# Reading a nanobody interface on a Paenibacillus DUF5659 protein

The site on this DUF5659 domain-containing protein from Paenibacillus mixes aromatic rings with charged and polar groups, spread over helices, strands and loops. A binder must cover the rings without stranding polar atoms that would otherwise bond to water.

Target sequence (possibly one domain of the protein): MFSENEFYYCYSMKLFKFLRMDRNISFICSGLHEKSMQKFWQFKRTEDLNKALLDFSQRHYESNKQ

Starting nanobody: QVQLQESGGGLVQAGGSLRLSCAASGITLRYYLLAWYRQTPGKQRERIAIIISDDTTKYVDSVKGRFTISRDDAKNTMYLQMNSLIPEDTAVYYCNLYGYDQYGLSEFWGRGTQVTVSS

Predicted structure:
Amino acid sequence: MFSENEFYYCYSMKLFKFLRMDRNISFICSGLHEKSMQKFWQFKRTEDLNKALLDFSQRHYESNKQ
Amino acid sequence: QVQLQESGGGLVQAGGSLRLSCAASGITLRYYLLAWYRQTPGKQRERIAIIISDDTTKYVDSVKGRFTISRDDAKNTMYLQMNSLIPEDTAVYYCNLYGYDQYGLSEFWGRGTQVTVSS
Repeated sequence: MFSENEFYYCYSMKLFKFLRMDRNISFICSGLHEKSMQKFWQFKRTEDLNKALLDFSQRHYESNKQ
Repeated sequence: QVQLQESGGGLVQAGGSLRLSCAASGITLRYYLLAWYRQTPGKQRERIAIIISDDTTKYVDSVKGRFTISRDDAKNTMYLQMNSLIPEDTAVYYCNLYGYDQYGLSEFWGRGTQVTVSS
């Protein structure tokens, strides 16, 4: 298995909009998962991406775990 | 498969210290919010420490100044240093991961480790 941890595959439209619109992070490509047929967007795992994912996770955590 | 294994629990005298570890496999800790929870019988599980998105650590009042959450990304392990233990700290302690991964929003729990503080 080569560098599979170098990418993040986003399947959530809400998360995708956050990454693109709020954090201005570009994706590499998009496609359909061969088994589920769900749309995904492929991102490179950069520090900016990891931070954005954590920020989004924290927003969700605060809303759900008060 | 994702596995979280706590260790470092046990019996300790009041005033003593323990260091809990949570080693992860099949999952990369640095991509998640990291927390320790504890539970006594008959009560709900309580989050006592968390590392949030900007690496700020937060604690409930009952453990502030005594407990320190930390992580070692190279070892893919997080820790809870527990100092100045009191009998009220007796509980099962759980590590917790929360965040977005390839399957969307996910939460993972360890099996728990017993900490018993004798007077």

All structures and binding effects here were computed, not measured. Residues are numbered sequentially along each chain, not by an antibody scheme. Mutations always belong to the nanobody, and the residues they touch belong to the target. Each design was built on the best one so far, called the reference.

## The CDRs along the target's helical face

The first design carried L33F/Y100L. In CDR1, L33 had packed against the target's S57, Q58 and Y61. In CDR3, Y100 had rested on L15, F56 and S57, with a backbone hydrogen bond to S57. Predicted binding strength shrank sharply. No reliable binding geometry emerged, so neither mutation could be blamed alone.

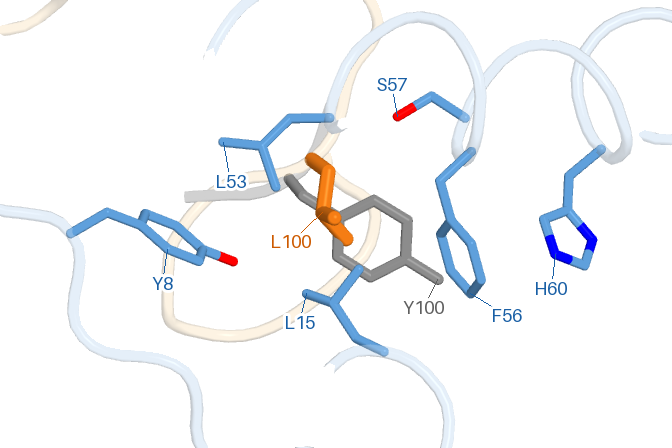
Y100L near the target's L15, F56 and S57, with the old side chain gray, the new one orange and target residues blue. The close-ups each come from a single predicted structure, whose polar contacts are dashed; the text follows the consensus of the predictions, so the two can differ.

Next came Y31N/D101V. Y31 in CDR1 had lain against R45 and N50, while the backbone of D101 in CDR3 had bonded to Y8. According to the prediction, this variant bound worse than the reference. N31 only grazed N50 and L54, and V101 hardly reached Y8, so established contacts had apparently been given up for little.

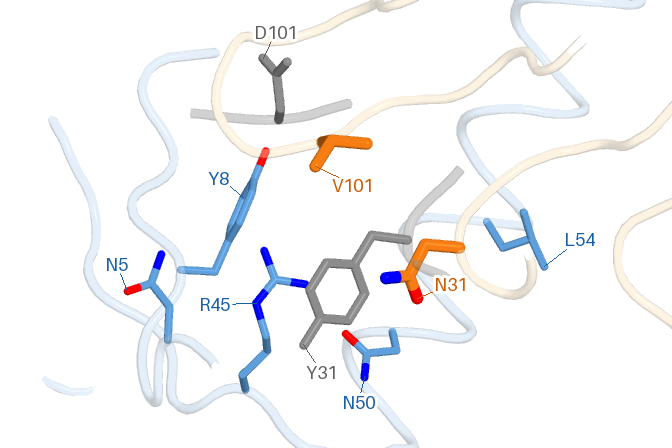
Y31N/D101V with the target's Y8, R45, N50 and L54.

D54Y/Y100N changed a CDR2 aspartate that brushed K51, along with the tyrosine on L15, F56 and S57. The pair was expected to weaken the complex. Y54 packed on K51, and N100 kept touching L15 while hydrogen-bonding to S57 and the backbone of L53. However, the F56 contact disappeared, and the nanobody's S53 lost much of its grip. The added polar bonds probably could not replace that packing.

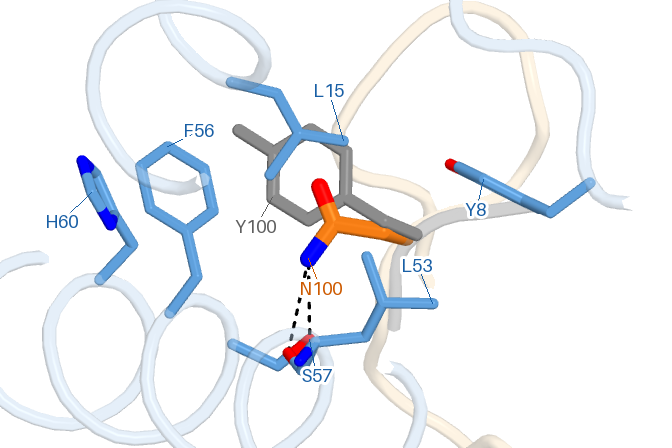
Y100N among the target's L15, L53, F56 and S57.

T28Y/Y31Q/S53A/G99M spanned all three CDRs. T28 had no steady partner, Y31 lay on R45 and N50, and G99 skimmed S57. S53 had packed on L54, D55 and Q58, hydrogen-bonding to the last two. Judged against the reference, the predicted hold was firmer, and this design became the reference.

Y28 now packed on S3 and E4 and bonded to the S3 backbone, while Q31 bonded to E4. A53 stayed against L54 and D55, and M99 still only skimmed S57. The nanobody's Q102 gained contacts with the target's Y8, Y9 and C10. Engaging the target's N-terminal region plausibly outweighed the losses, which included the salt bridge from the nanobody's R30 to E47, although no single mutation could take the credit.

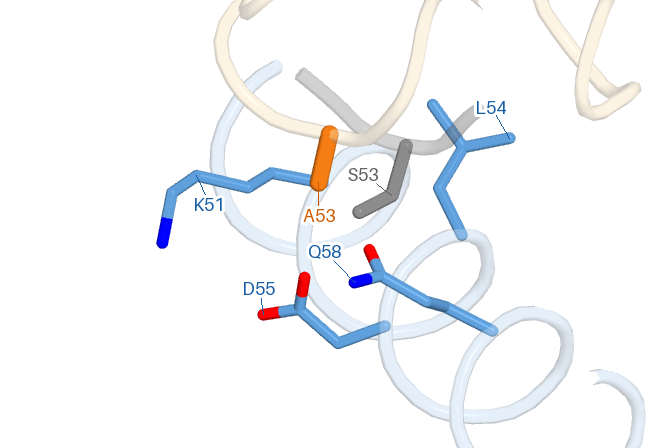
S53A beside the target's L54, D55 and Q58.

## Around the target's F56, H60 and Y61

Y98I replaced a CDR3 tyrosine that hydrogen-bonded to H60 and packed on Y61. The computed strength of binding shrank. I98 still touched Y61 but could not bond to H60, and the nanobody's framework residue R47 stopped packing on Y61. Hydrophobic bulk alone seemed insufficient here.

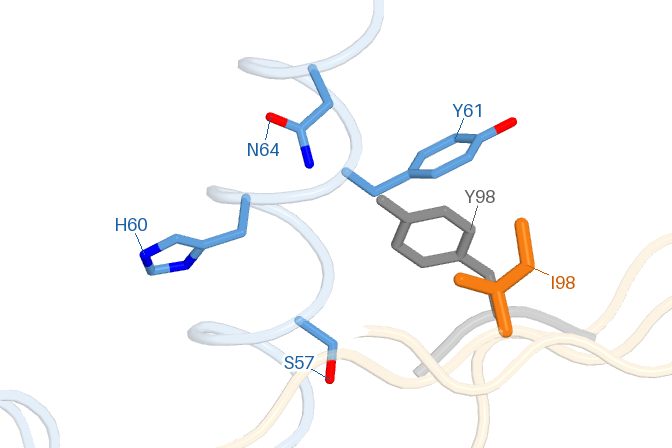
Y98I with the target's H60 and Y61.

R30I/L33I altered CDR1. R30 had packed on E4, formed a salt bridge with it and bonded to N50 through its backbone, while L33 lay on S57, Q58 and Y61. The prediction had this variant binding far worse than the reference, with no dependable placement on the target. Either the lost charge or isoleucine's branching close to the backbone could have been responsible.

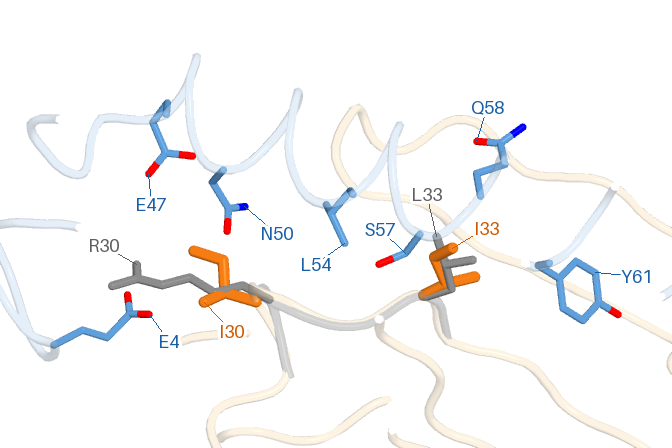
R30I/L33I laid onto the earlier design's pose, with the target's E4, N50, S57, Q58 and Y61.

Y100L was then made alone. In this reference, the tyrosine packed on F56 and H60 and bonded to S57 through its backbone. The mutation was expected to weaken the complex greatly. Leucine kept those partners, but the nanobody's Q102 lost its packing on C10 and its bonds to the Y11 and S12 backbone. The ring may therefore have both covered the target's aromatic residues and held CDR3 in position. Touching the same residues did not guarantee an equally good fit.

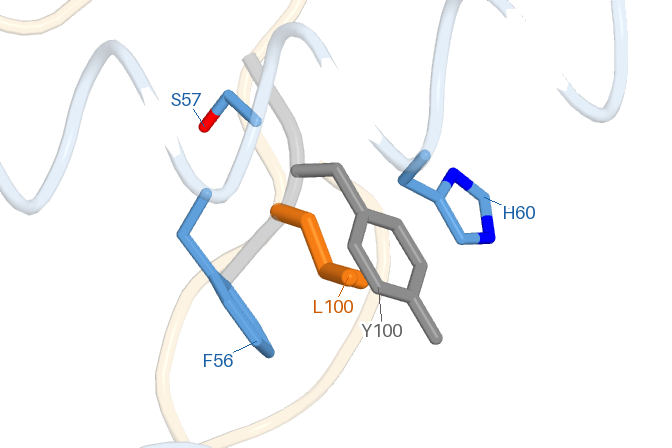
Y100L against the target's F56, S57 and H60.

L33A trimmed the leucine that lay across S57, Q58 and Y61. Judged against the reference, the modelled hold was far looser, and no trustworthy pose remained. This lone mutation pointed to L33 as an anchor, since alanine's methyl group probably left a gap against the helix.

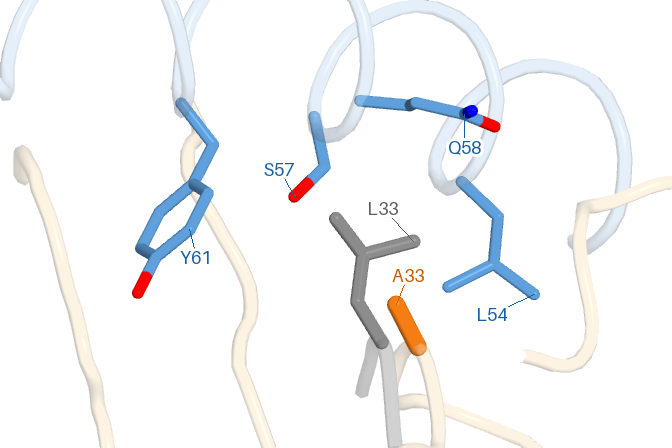
L33A facing the target's S57, Q58 and Y61.

Y32F/Y100S removed the hydroxyl from a CDR1 tyrosine that hardly touched L54, and the ring that covered F56 and H60. Predicted binding strength fell steeply, and the complex could not be modelled with confidence. Given the Y100L result, serine was the likelier culprit, but Y32F was not tested separately.

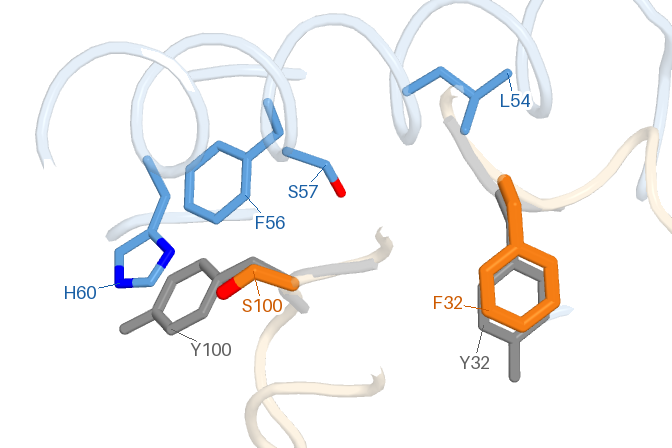
Y32F/Y100S with the target's L54, F56, S57 and H60.

L33H/I52Q/M99T/Y100T put polar side chains on the helical face. L33 had packed on S57, Q58 and Y61, I52 in CDR2 on Q58, and Y100 on F56 and H60, while M99 brushed S57. According to the prediction, the variant bound much worse than the reference. It had no credible pose, plausibly because it disturbed both L33 and Y100, each already sensitive alone.

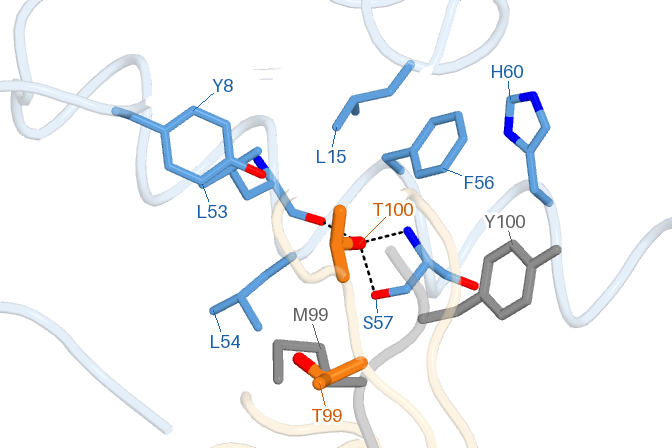
M99T/Y100T near the target's F56, S57 and H60.

## CDR1, CDR3 and the target's N-terminal region

Y98F/Q102T changed two hydrogen-bonding residues in CDR3. Y98 had bonded to H60 and packed on Y61. Q102 had bonded to Y8 and the backbone of Y9, Y11 and S12, and packed on C10 and L15. Together, the mutations were expected to weaken the complex severely.

F98 kept Y61 but lacked the hydroxyl for H60. T102 packed on Y8 and C10 and still bonded to Y11 and S12, yet lost the bonds to Y8 and Y9 and the L15 contact. The nanobody's L33 also slipped off Y61. Glutamine's reach and tyrosine's hydroxyl may both have mattered.

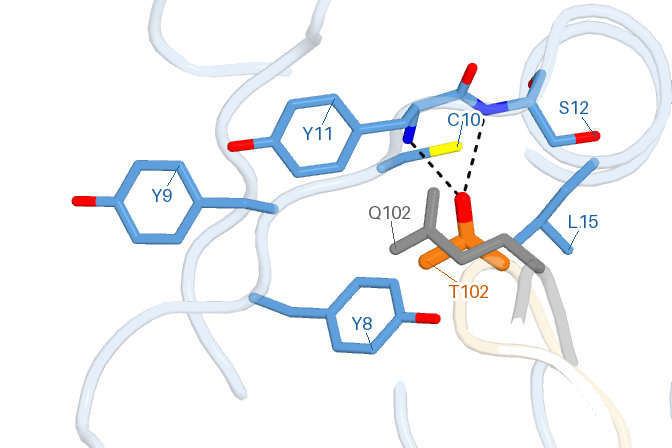
Q102T beside the target's Y8, Y9, C10, Y11, S12 and L15.

Y28T/Q31Y restored two starting residues in CDR1. Y28 had packed on S3 and E4 and bonded to the S3 backbone, and Q31 had bonded to E4. Against the reference, the predicted hold was looser. Y31 returned to R45 and N50, T28 found no lasting partner, and the nanobody's R30 lost its salt bridge to E4. This suggested that Y28 and Q31, as a pair, had contributed to the earlier gain.

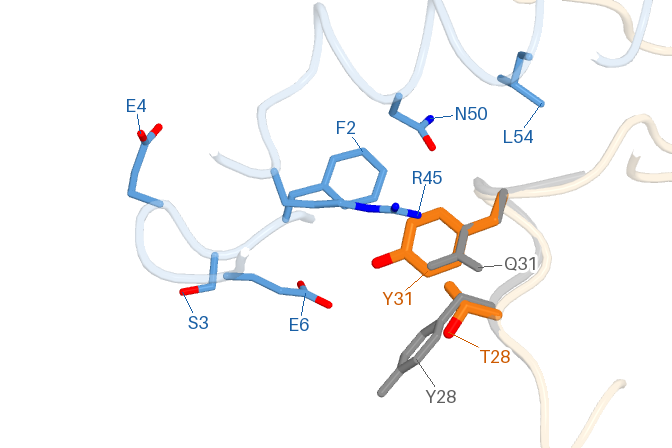
Y28T/Q31Y with the target's S3, E4, R45 and N50.

D101M replaced an aspartate that now only grazed Y8 and F56. Computed binding strength declined. M101 packed on Y8 and L53, and the nanobody's R30 regained its salt bridge to E47, so the contacts did not explain the result. Aspartate may have supported the loop's shape, which would also fit the earlier design containing D101V.

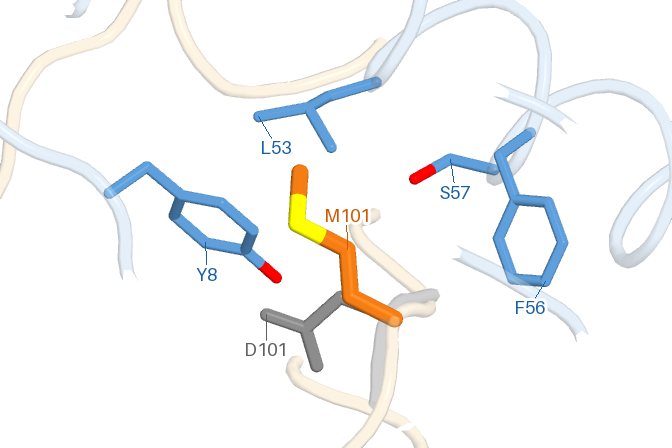
D101M near the target's Y8, L53 and F56.

Y28G/R30Y/Y32I/M99I mainly reworked CDR1. Y28 had engaged S3 and E4, and R30 had engaged E4 and N50. Y32 and M99 had only brushed L54 and S57, respectively. The variant was predicted to bind far worse than the reference, and its position on the target was uncertain. Removing both the ring and the positive charge beside E4 was a plausible cause.

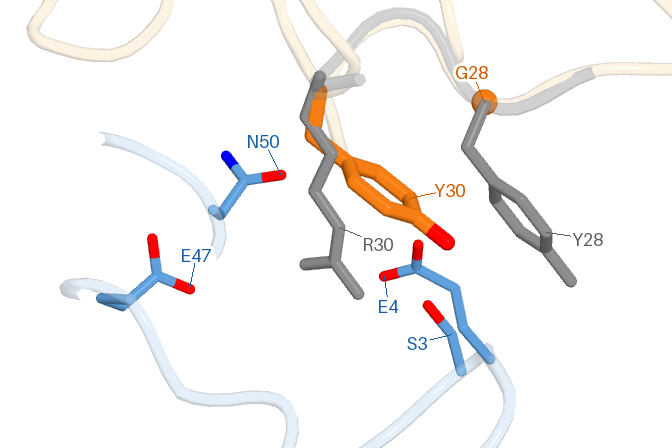
Y28G/R30Y laid onto the earlier design's pose, with the target's S3, E4, E47 and N50.

Q31W exchanged the glutamine bonded to E4 for a large indole. It was expected to weaken the complex. W31 still bonded to E4 and added packing on E4 and R45, so the contacts offered no clear reason. A flexible amide may simply have suited this charged patch better than a rigid ring.

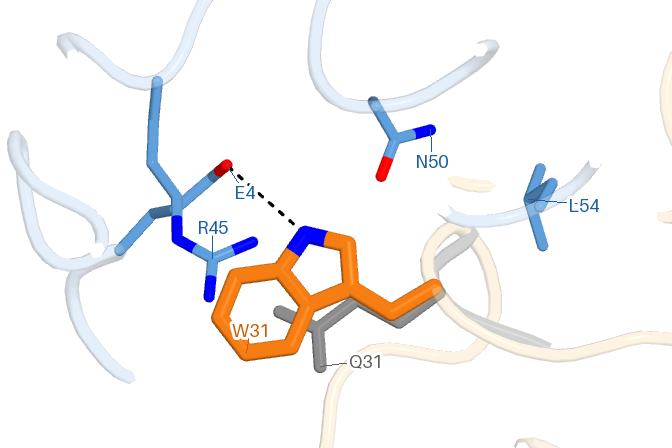
Q31W with the target's E4 and R45.

## The flanks of the helical face and the adjoining loop

M99R placed a positive charge in CDR3, where methionine had skimmed S57. Judged against the reference, the predicted hold was firmer, and the mutation was carried forward. R99 also scarcely touched S57. The nanobody's R30 regained its salt bridge to E47, but that had happened in weaker designs too. The benefit may have been indirect, through charge or loop shape.

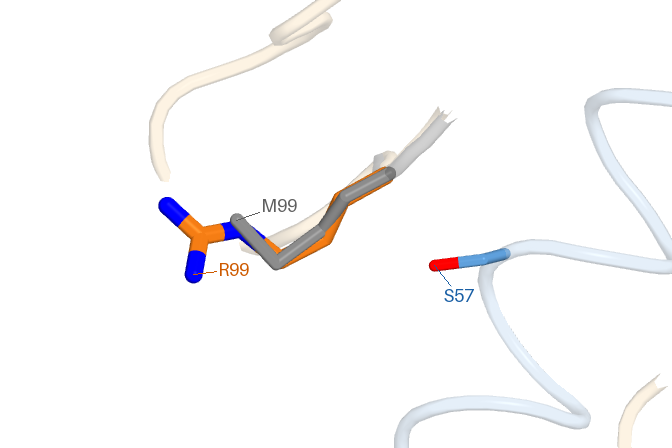
M99R beside the target's S57.

I52F/D54G changed CDR2, where I52 packed on Q58 and D54 now had no steady partner. Predicted binding strength grew, making this the new reference. F52 kept Q58 and also reached Y61, while G54 just brushed K51. The broader ring plausibly covered more of the helix, though glycine might have helped by easing the loop's turn.

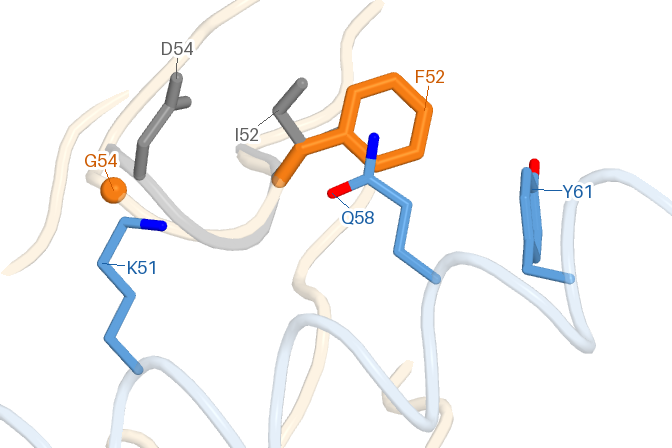
I52F/D54G with the target's K51, Q58 and Y61.

Y28K/R30L/Y98R/Y103G altered CDR1 and CDR3. Y28 had lain along F2, S3 and E4, bonding to their backbone, and R30 had bridged E4 and E47 and contacted N50. Y98 had bonded to H60 and packed on Y61 and K65, while Y103 grazed Y11. According to the prediction, the variant bound far worse than the reference.

K28 formed a salt bridge with E6, L30 touched F2 and kept its backbone bond to N50, R98 retained only Y61, and G103 had no steady contact. The nanobody's Q31 lost E4, and its L33 and I50 lost Y61. The new ion pair apparently could not offset damage at both ends of the interface.

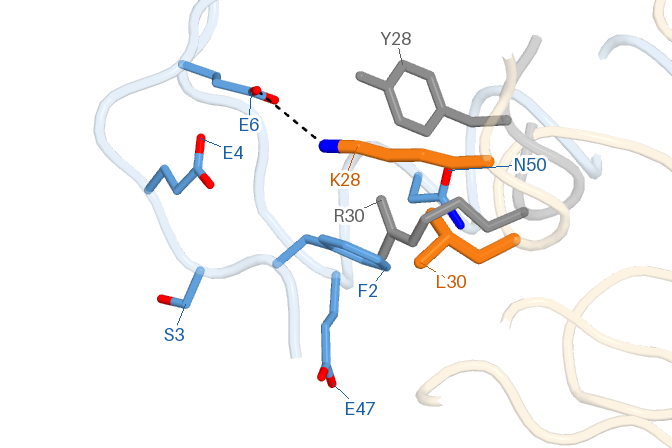
Y28K/R30L with the target's F2, S3, E4, E6, E47 and N50.

Y28T/F52N replaced the ring along F2, S3 and E4 and the ring on Q58 and Y61. The pair was expected to weaken the complex drastically. No convincing pose was found, possibly because both small polar residues left target surface uncovered.

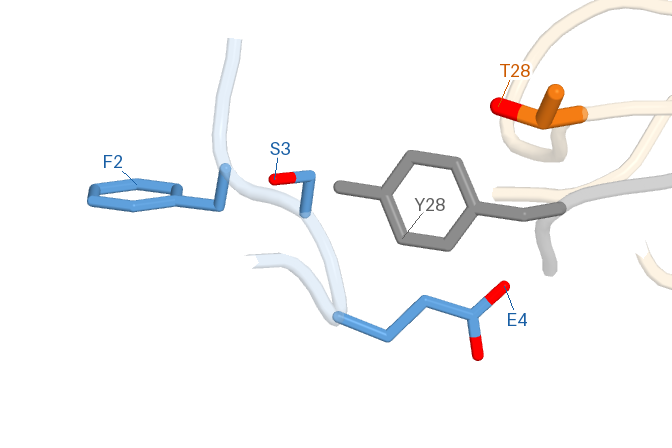
Y28T near the target's F2, S3 and E4.

## The whole interface

The best design was the reference established by I52F/D54G. It carried T28Y/Y31Q/I52F/S53A/D54G/G99R relative to the start and was predicted to bind far better, with a confidently modelled interface.

Final nanobody: QVQLQESGGGLVQAGGSLRLSCAASGIYLRQYLLAWYRQTPGKQRERIAIIFAGDTTKYVDSVKGRFTISRDDAKNTMYLQMNSLIPEDTAVYYCNLYRYDQYGLSEFWGRGTQVTVSS

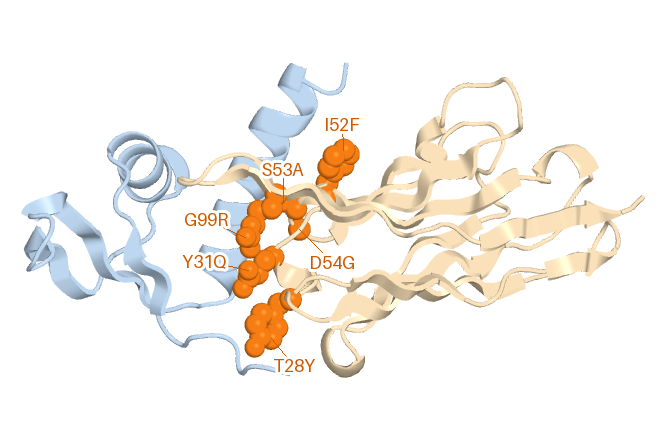
The whole final complex, with the target pale blue, the nanobody pale orange and side chains that differ from the start as orange spheres.

The predictions favored close packing on the target's helical face. The nanobody's L33 and Y100 were the clearest anchors, with leucine across S57, Q58 and Y61 and tyrosine over F56 and H60. The target's Y61 was also surrounded by the nanobody's R47, I50, F52 and Y98, the last offering a hydroxyl to H60. Nearby, the nanobody's A53 rested on L54 and D55, and its E107 paired with K65.

At the target's N-terminal region, the favored nanobody residues were an aromatic Y28 along F2 to E4, a positive R30 between E4 and E47, and an amide Q31 bonding to E4. The long polar Q102 reached Y8 and the backbone beyond it. R99 and D101 were preferred despite making little direct contact.

The predictions disfavored shrinking nanobody positions 33 or 100, removing the hydrogen-bonding tyrosine at 98, placing tryptophan at 31 or making 101 hydrophobic. Extra contacts alone were a poor guide, and the favored designs engaged the helical face and the N-terminal region together.